# A nanobody at the helix and strand of a FecR domain

The target was a FecR domain-containing protein from Acetobacter, possibly just one domain of it: MLLYKDGNYESGIVLEGHASVKGQRNSEYKILSAGEQITRNQTGQIHFSYLDTETLTRLSAWTKGQVSLDTQTISEASDIFNRYNQKQLVPSFRLADYRLSGMFDLKRPDVFALAVKAVLGGEIREDGQHIYIE

The starting binder was a nanobody (VHH): QVQLQESGGGLVQPGGSLRLSCAASGRNFSNYFMSWFRQAPGKEREFVAVALYGGLGIFYADSVQGRFTVSRDDAKNTVYLQMNSLKPEDTAVYYCAIIEVLDSNDFIFYWGQGTQVTVSS

Structure prediction before any mutation:
């Protein structure tokens, strides 16, 4: 279960498996399944909701340190890696629009670059701050 | 010496399924990429799928996304390709490729002999 606070709300999300929750004013258990969210507002009211499949996939990947790609360009994938890593992926104009699907370790942009080279060819050049895929 | 043996090809009707296997021998391949390429008659060899080492990722060509699944069993030095919802355009010789990454610009590809997949009514 992923727990977080968003301004005036406290939330819990079940990413996989089940969790039981018991409210302060309600002694009954509620069993939450993967994709269910519990939110507590400022007045202590508890609300249950569902995350859409795309959001659940992204949150699950994020907690596991993975990025899930579904027919995204190499440029779009690079932007995702670059948000979370010090080394910055810079795909060439030739490669930027190529579309891919898969799942990758978010913390390994170097391995993502190697995979792109293995699949599409080209060269990898590094300058300490950047990984160019040319 | 590295040796690769593909198996599991054959003739299948449209909408059918096949599972390809590629057994590798000669060394430990747990830090190699394991992949599938294919070549249809009169066309260039094209990428299908790759399983990165260490569970670091998997990767599919757009044309097979959602229909094909690549997996690997490092204990058996084997890569698999589960092919579902096969179409006539999937007809090709499928090649296993094991990829040794020496550095970012020095890759060695080890190719199998290929296995024929024919999708025809």
């Amino acid at each position: 279960m992923l727990l977080y606070k968003d301004g005036n709300y406290e939330s819990g999300i079940v990413l996989e498996g089940h969790a039981s929750v018991k409210g302060q004013r309600n002694s009954e258990y509620k069993i939450l399944s993967a994709g269910e969210q519990i939110t507590r507002n400022q007045t202590g009211q508890i609300h249950f909701s569902y995350l859409d499949t795309e959001t659940l996939t992204r949150l699950s990947a994020w907690t596991k340190g993975q990025v899930s790609l579904d027919t995204q360009t190499i440029s779009e994938a690079s932007d995702i890696f670059n948000r979370y890593n010090q080394k910055q992926l810079v795909p060439s104009f030739r490669l930027a629009d190529y579309r891919l699907s898969g799942m990758f370790d978010l913390k390994r942009p170097d391995v993502f670059a190697l995979a792109v080279k293995a699949v599409l060819g080209g060269e990898i050049r590094e300058d300490g701050q950047h990984i160019y895929i040319e | 010496q590295v040796q690769l043996q593909e198996s599991g090809g054959g003739l299948v009707q449209p909408g059918g399924s096949l599972r390809l296997s590629c057994a590798a021998s000669g060394r430990n391949f747990s830090n190699y990429f394991m992949s599938w390429f294919r070549q249809a008659p009169g066309k260039e060899r094209e990428f299908v799928a790759v399983a990165l080492y260490g569970g670091l990722g998997i990767f599919y060509a757009d044309s097979v996304q959602g229909r094909f699944t690549v997996s690997r069993d490092d204990a058996k030095n084997t890569v698999y390709l589960q092919m579902n919802s096969l179409k006539p355009e999937d007809t090709a010789v499928y090649y296993c490729a094991i990829i040794e990454v020496l550095d970012s610009n020095d890759f060695i590809f080890y190719w199998g002999q290929g296995t024929q997949v024919t999708v025809s009514s």

The site combined a target strand, Ser101 to Asp105, with a helix bearing Val111, Leu114, Ala115, Lys117, Ala118 and Val119. The binder's CDR2 loop and adjoining framework formed backbone hydrogen bonds with the strand, while side chains from all three CDRs met the helix. Numbering is sequential along each chain and follows no antibody scheme.

Every structure and outcome here reflects a computational prediction of the interface, and none was measured in a laboratory. A script chose the swaps, applying each set to the running best binder.

## CDR2 and CDR3 on either side of the helix

The first mutant changed Gly57 to Phe in CDR2, where the glycine had only grazed target Met103 and Phe104. Predicted binding worsened greatly. No reliable pose emerged, so the reason is uncertain, but there was probably too little room for a ring beside the strand.

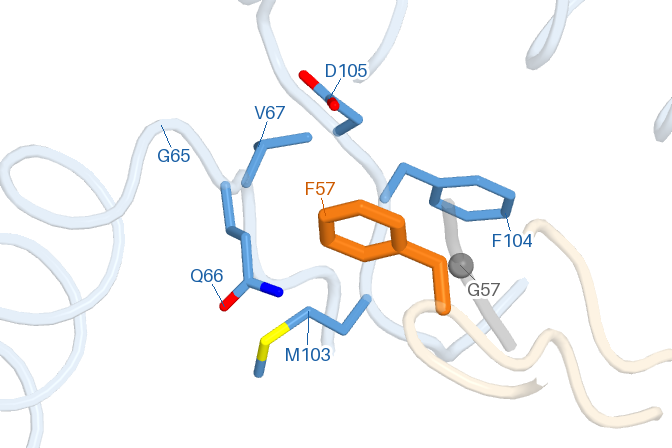
Gly57 to Phe, overlaid on the earlier pose near target Met103, Phe104 and Asp105, with the old side chain gray, the new one orange and target residues blue. These views use one predicted model apiece and draw its polar contacts as dashes; the text follows the consensus of the predictions, so the two can differ.

In CDR3, Ser104 to Gly came with Phe107 to Leu. The serine had rested on target Ile124, and the phenylalanine on target Leu114, Lys117 and Ala118. Under these swaps, modelled binding was better, and the mutant became the running best. Gly104 made no lasting contact, while Leu107 kept target Lys117 and Ala118. Binder Asn105 traded its hydrogen bond to target Ile124 for a backbone hydrogen bond to Lys117 and reached Leu114, and binder Asp106 formed a salt bridge with that lysine. The smaller residues may have let the loop resettle, though neither could be credited alone.

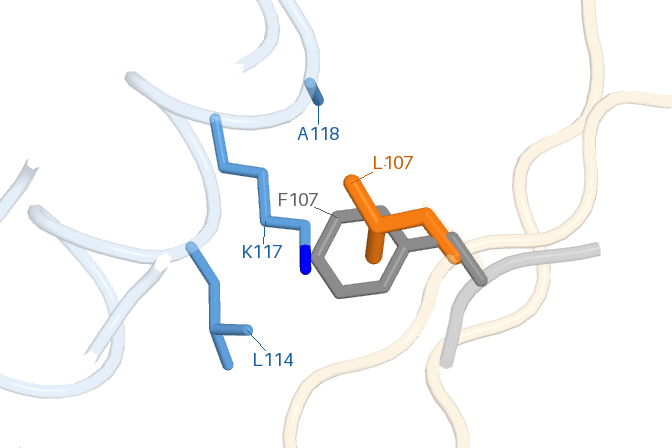
Phe107 to Leu beside target Leu114, Lys117 and Ala118.

Ile99 to Val shortened a CDR3 residue that had just brushed target Ala118. What it produced was weaker predicted binding. Valine had no persistent contact with the target. So marginal a loss explained little, and the isoleucine may instead have supported the binder's own loop.

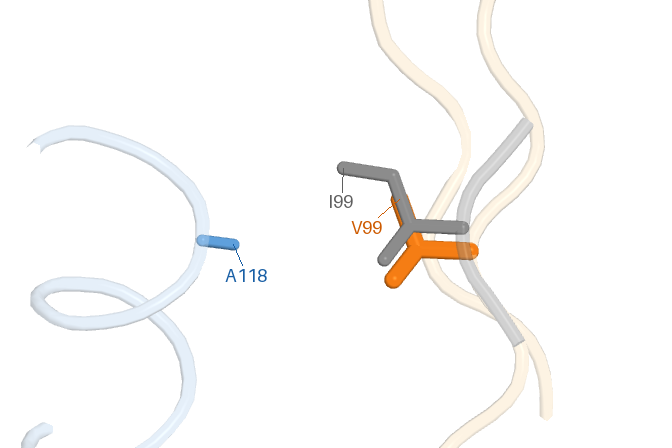
Ile99 to Val near target Ala118.

The next mutant paired Leu56 to Ala with Leu107 to Thr. Leu56 had lain against target Asp105, Arg108 and Val111, and Leu107 against target Lys117 and Ala118. Compared with the running best, its computed binding was judged worse. Ala56 retained a backbone hydrogen bond with target Asp105 but packed only against Val111, and Thr107 scarcely reached target Lys117. Lost nonpolar surface at either position could have been responsible.

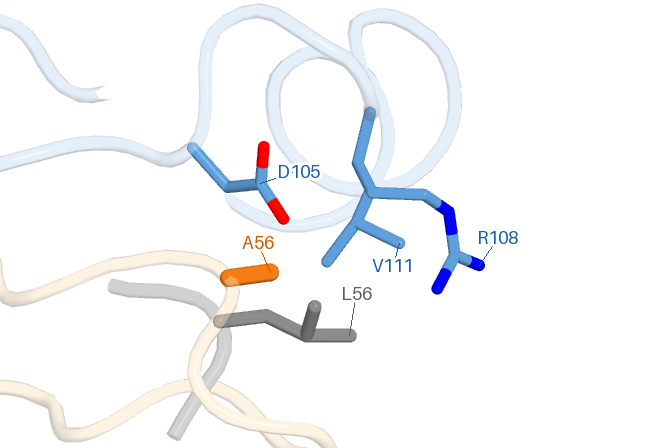
Leu56 to Ala with target Asp105, Arg108 and Val111.

Leu52 to Ile accompanied Asn105 to Leu. Leu52 had touched target Ala115, while Asn105 had met target Leu114 and Ile124 and bonded to Lys117. After these swaps, the binder showed a predicted loss in affinity. Ile52 shifted to target Phe104 and Val111, and Leu105 kept the old partners while adding target Glu126. These contacts did not explain the decline.

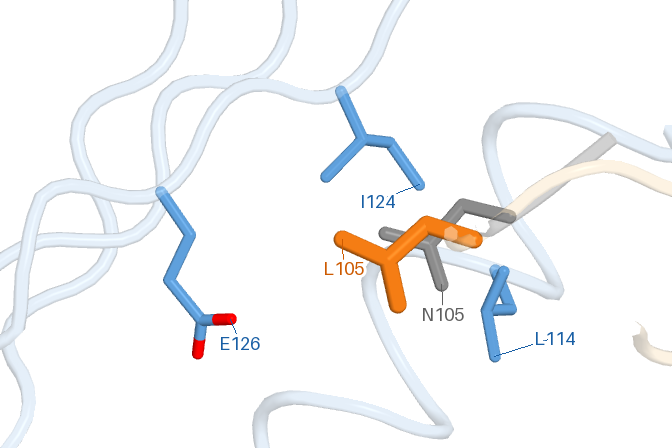
Asn105 to Leu among target Leu114, Ile124 and Glu126.

## The strand edge

Phe29 to Leu altered a CDR1 residue without regular target contact, while Ile58 to Thr altered one that lay against target Met103 and paired with its backbone. The consequence was that modelled binding worsened. Leu29 stayed out of the interface. Thr58 kept the pairing and added a hydrogen bond to the methionine's backbone, but lost the packing. The polar contact may have been a poor exchange, or the CDR1 swap may have disturbed the binder internally.

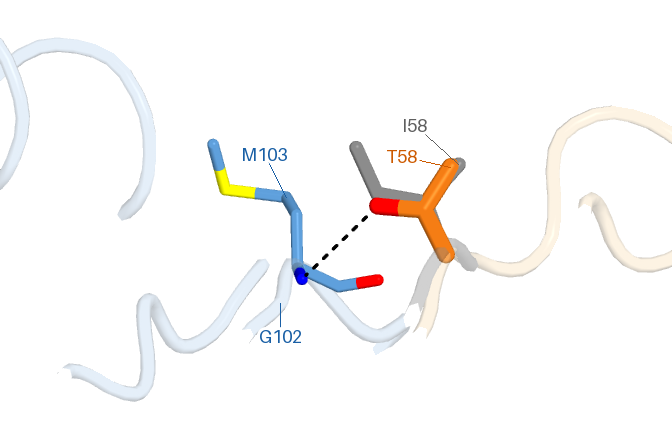
Ile58 to Thr alongside target Gly102 and Met103.

## The helix around target Ala118

Phe109 to Tyr added a hydroxyl to a CDR3 ring resting on target Ala118. Under this swap, predicted binding was better, and it was carried forward. Tyr109 preserved the packing and donated a hydrogen bond to the alanine's backbone. That bond was the likely benefit, since it came without sacrificing the ring.

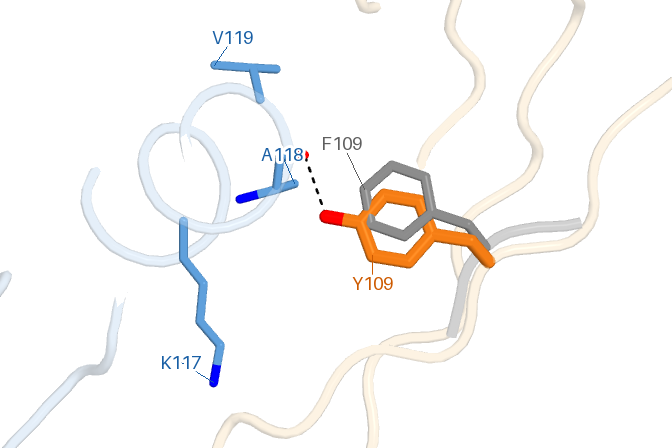
Phe109 to Tyr beside target Lys117, Ala118 and Val119.

Ile99 to Ala was combined with Asn105 to Val. Ile99 had skimmed target Ala118, and Asn105 had engaged target Leu114, Lys117 and Ile124. What the pair produced was much weaker computed binding. Ala99 made no steady contact, and Val105 kept target Lys117 and Ile124 but lost Leu114. Further trimming at position 99 plausibly removed more loop support, although a valine, branched close to the backbone, might also have strained CDR3.

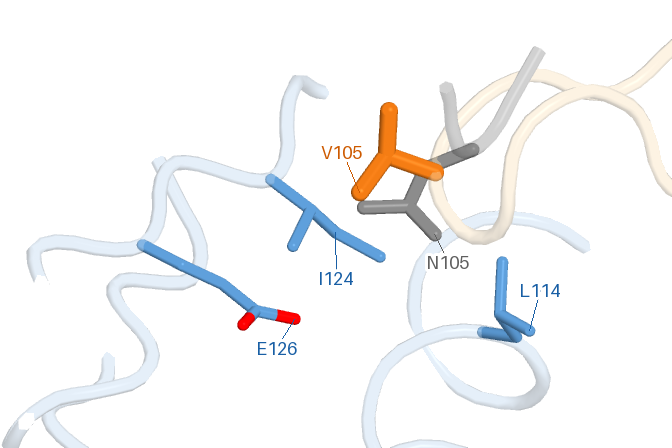
Asn105 to Val with target Leu114, Ile124 and Glu126.

Another mutant carried Phe33 to Leu and Val101 to Ala. The CDR1 ring had covered target Leu114, Ala115 and Ala118, and the valine had touched the same leucine. Against the running best, its predicted binding was judged worse. Ala101 still met target Leu114, whereas Leu33 only glanced off target Ala118. This suggested the missing ring as the cause, since small helix alanines leave a flat surface suited to an aromatic side chain, but the swaps were not separated.

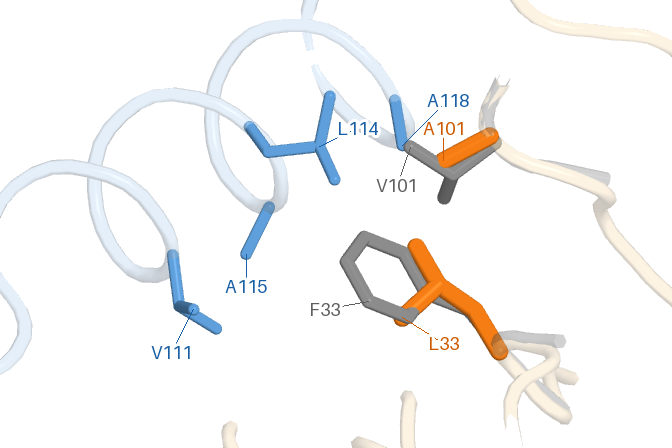
Phe33 to Leu and Val101 to Ala facing target Leu114, Ala115 and Ala118.

## The CDR2 backbone

Gly57 to Ser and Ile58 to Val changed adjacent residues. The glycine had lightly touched target Met103 and Phe104, and the isoleucine had paired with that methionine's backbone. After the swaps, expected affinity fell below that of the running best. Val58 kept the pairing, and Ser57 bonded to the backbone of target Asp105, while binder Leu56 lost target Asp105 and Arg108 and bonded to Gln66. Even a small side chain at position 57 may have displaced the loop, though the valine could have contributed.

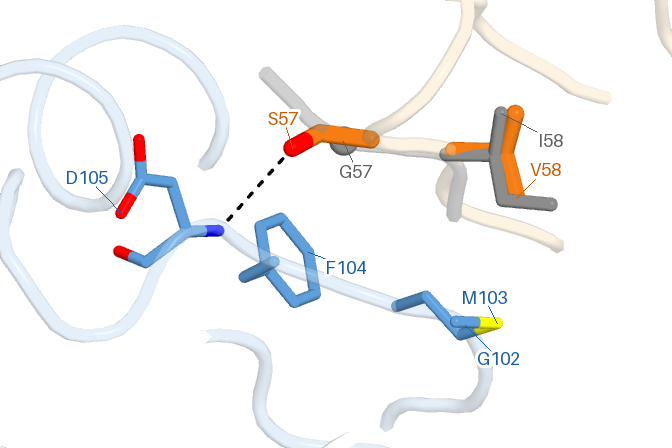
Gly57 to Ser and Ile58 to Val along target Gly102, Met103, Phe104 and Asp105.

## The helix face and target Lys117

Phe33 to Ser came with Tyr109 to Phe. Phe33 had spanned target Leu114, Ala115 and Ala118, and Tyr109 had both touched and bonded to the last of these. In consequence, predicted binding worsened sharply. The binder could not be placed with confidence. The reversion undid an earlier gain, and removing the CDR1 ring probably compounded the cost.

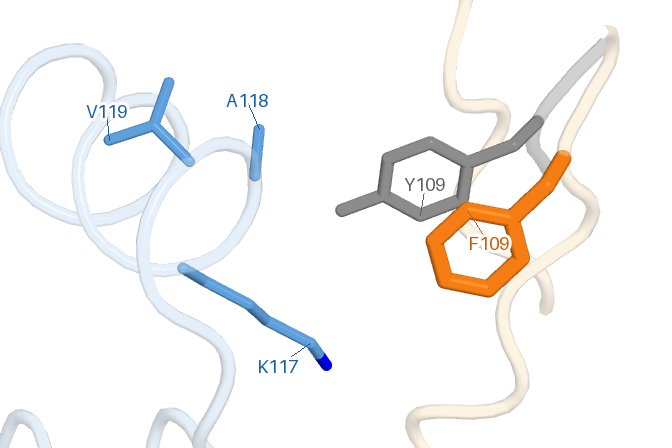
Tyr109 to Phe, overlaid on the earlier pose near target Lys117, Ala118 and Val119.

Asn105 to Leu returned, now with Leu107 to Ser. Asn105 had contacted target Leu114, Lys117 and Ile124, and Leu107 had covered target Lys117 and Ala118. Under this pair, modelled binding was far worse. Leu105 kept its packing but lost the bond to target Lys117, which Ser107 hardly reached, and binder Phe33 lost target Ala118. Like threonine before it, serine was probably too small and polar to cover the lysine's hydrocarbon stem, though its effect was not isolated.

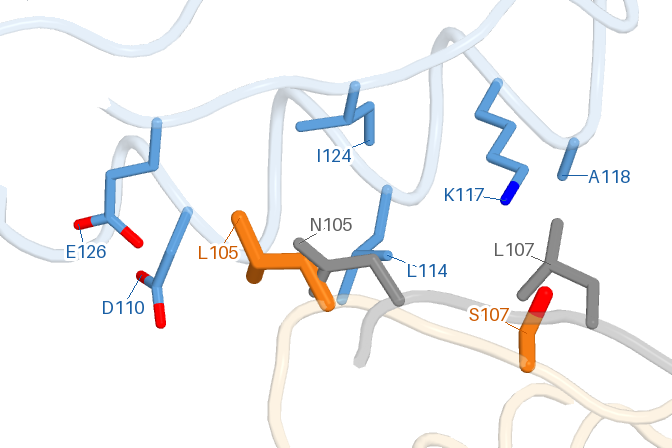
Asn105 to Leu and Leu107 to Ser around target Leu114, Lys117, Ala118 and Ile124.

Asp106 to Asn neutralized a residue that by then only brushed target Lys117. What it produced was essentially unaltered predicted binding, and the running best kept its aspartate. Asn106 made the same faint contact, suggesting that the charge contributed little at this stage.

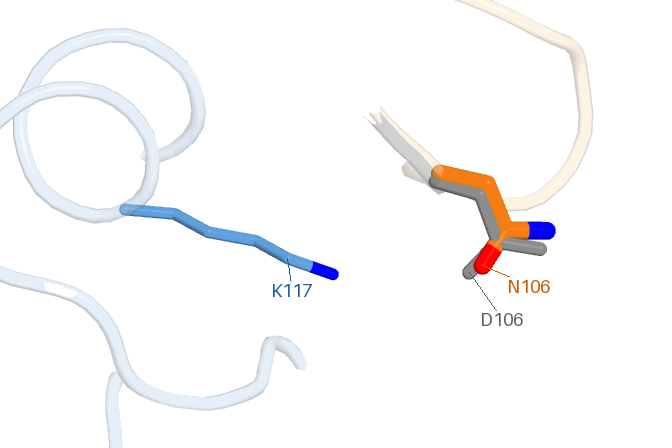
Asp106 to Asn near target Lys117.

## Between strand and helix

One mutant joined Phe59 to Leu with Val101 to Pro. Phe59 had sat among target Leu100, Phe104, Phe112 and Ala115, and Val101 against target Leu114. Its computed binding was judged better, and it became the running best. Leu59 kept all those partners of the ring except Phe112. Pro101 only skimmed target Leu114, which binder Leu107 now covered. Leucine may have fitted the hydrophobic patch more easily, or proline may have stiffened CDR3 in a useful shape.

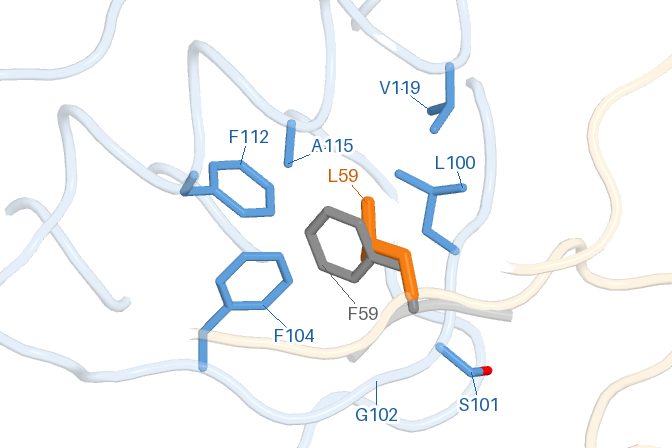
Phe59 to Leu among target Leu100, Phe104, Phe112 and Ala115.

Leu52 to Glu was tried with Leu56 to Tyr. Leu52 had touched target Val111 and Ala115, while Leu56 had touched that valine and paired with the backbone of target Asp105. After these swaps, predicted affinity was about level with the running best, which stayed unchanged. Glu52 met target Phe104 and Val111 and formed a salt bridge with Arg108. Tyr56 lost the pairing and merely grazed target Gln66 and Met103. Gains and losses may have cancelled.

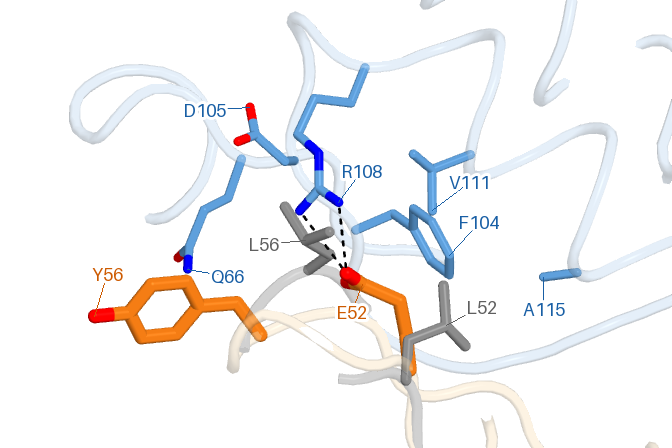
Leu52 to Glu and Leu56 to Tyr near target Gln66, Asp105, Arg108 and Val111.

## The whole interface

The overall best carried Phe59 to Leu, Val101 to Pro, Ser104 to Gly, Phe107 to Leu and Phe109 to Tyr. It was predicted to bind far better than the starting design, with a confidently modelled interface.

Its sequence was: QVQLQESGGGLVQPGGSLRLSCAASGRNFSNYFMSWFRQAPGKEREFVAVALYGGLGILYADSVQGRFTVSRDDAKNTVYLQMNSLKPEDTAVYYCAIIEPLDGNDLIYYWGQGTQVTVSS

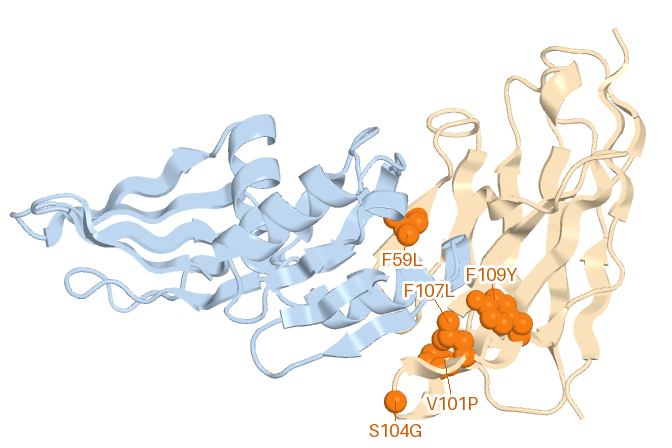
The final complex, with the target pale blue, the binder pale orange and side chains that differ from the start as orange spheres.

The predictions favored a binder that covered the target helix with nonpolar side chains while pairing with the strand through the backbones of binder positions 56, 58 and 60. On the binder, they favored an aromatic ring at 33, leucine at 107 and a tyrosine at 109 able to bond to the helix backbone. Leucine at 59, proline at 101 and glycine at 104 also belonged to improved mutants, but only the tyrosine's gain was isolated.

The predictions disfavored a side chain at binder position 57, especially a bulky one, and any shortening of Ile99. With the caution due to paired swaps, they also argued against losing the ring at 33, trimming Ile58, replacing Asn105 with a hydrophobic residue, or putting a small polar residue at 107.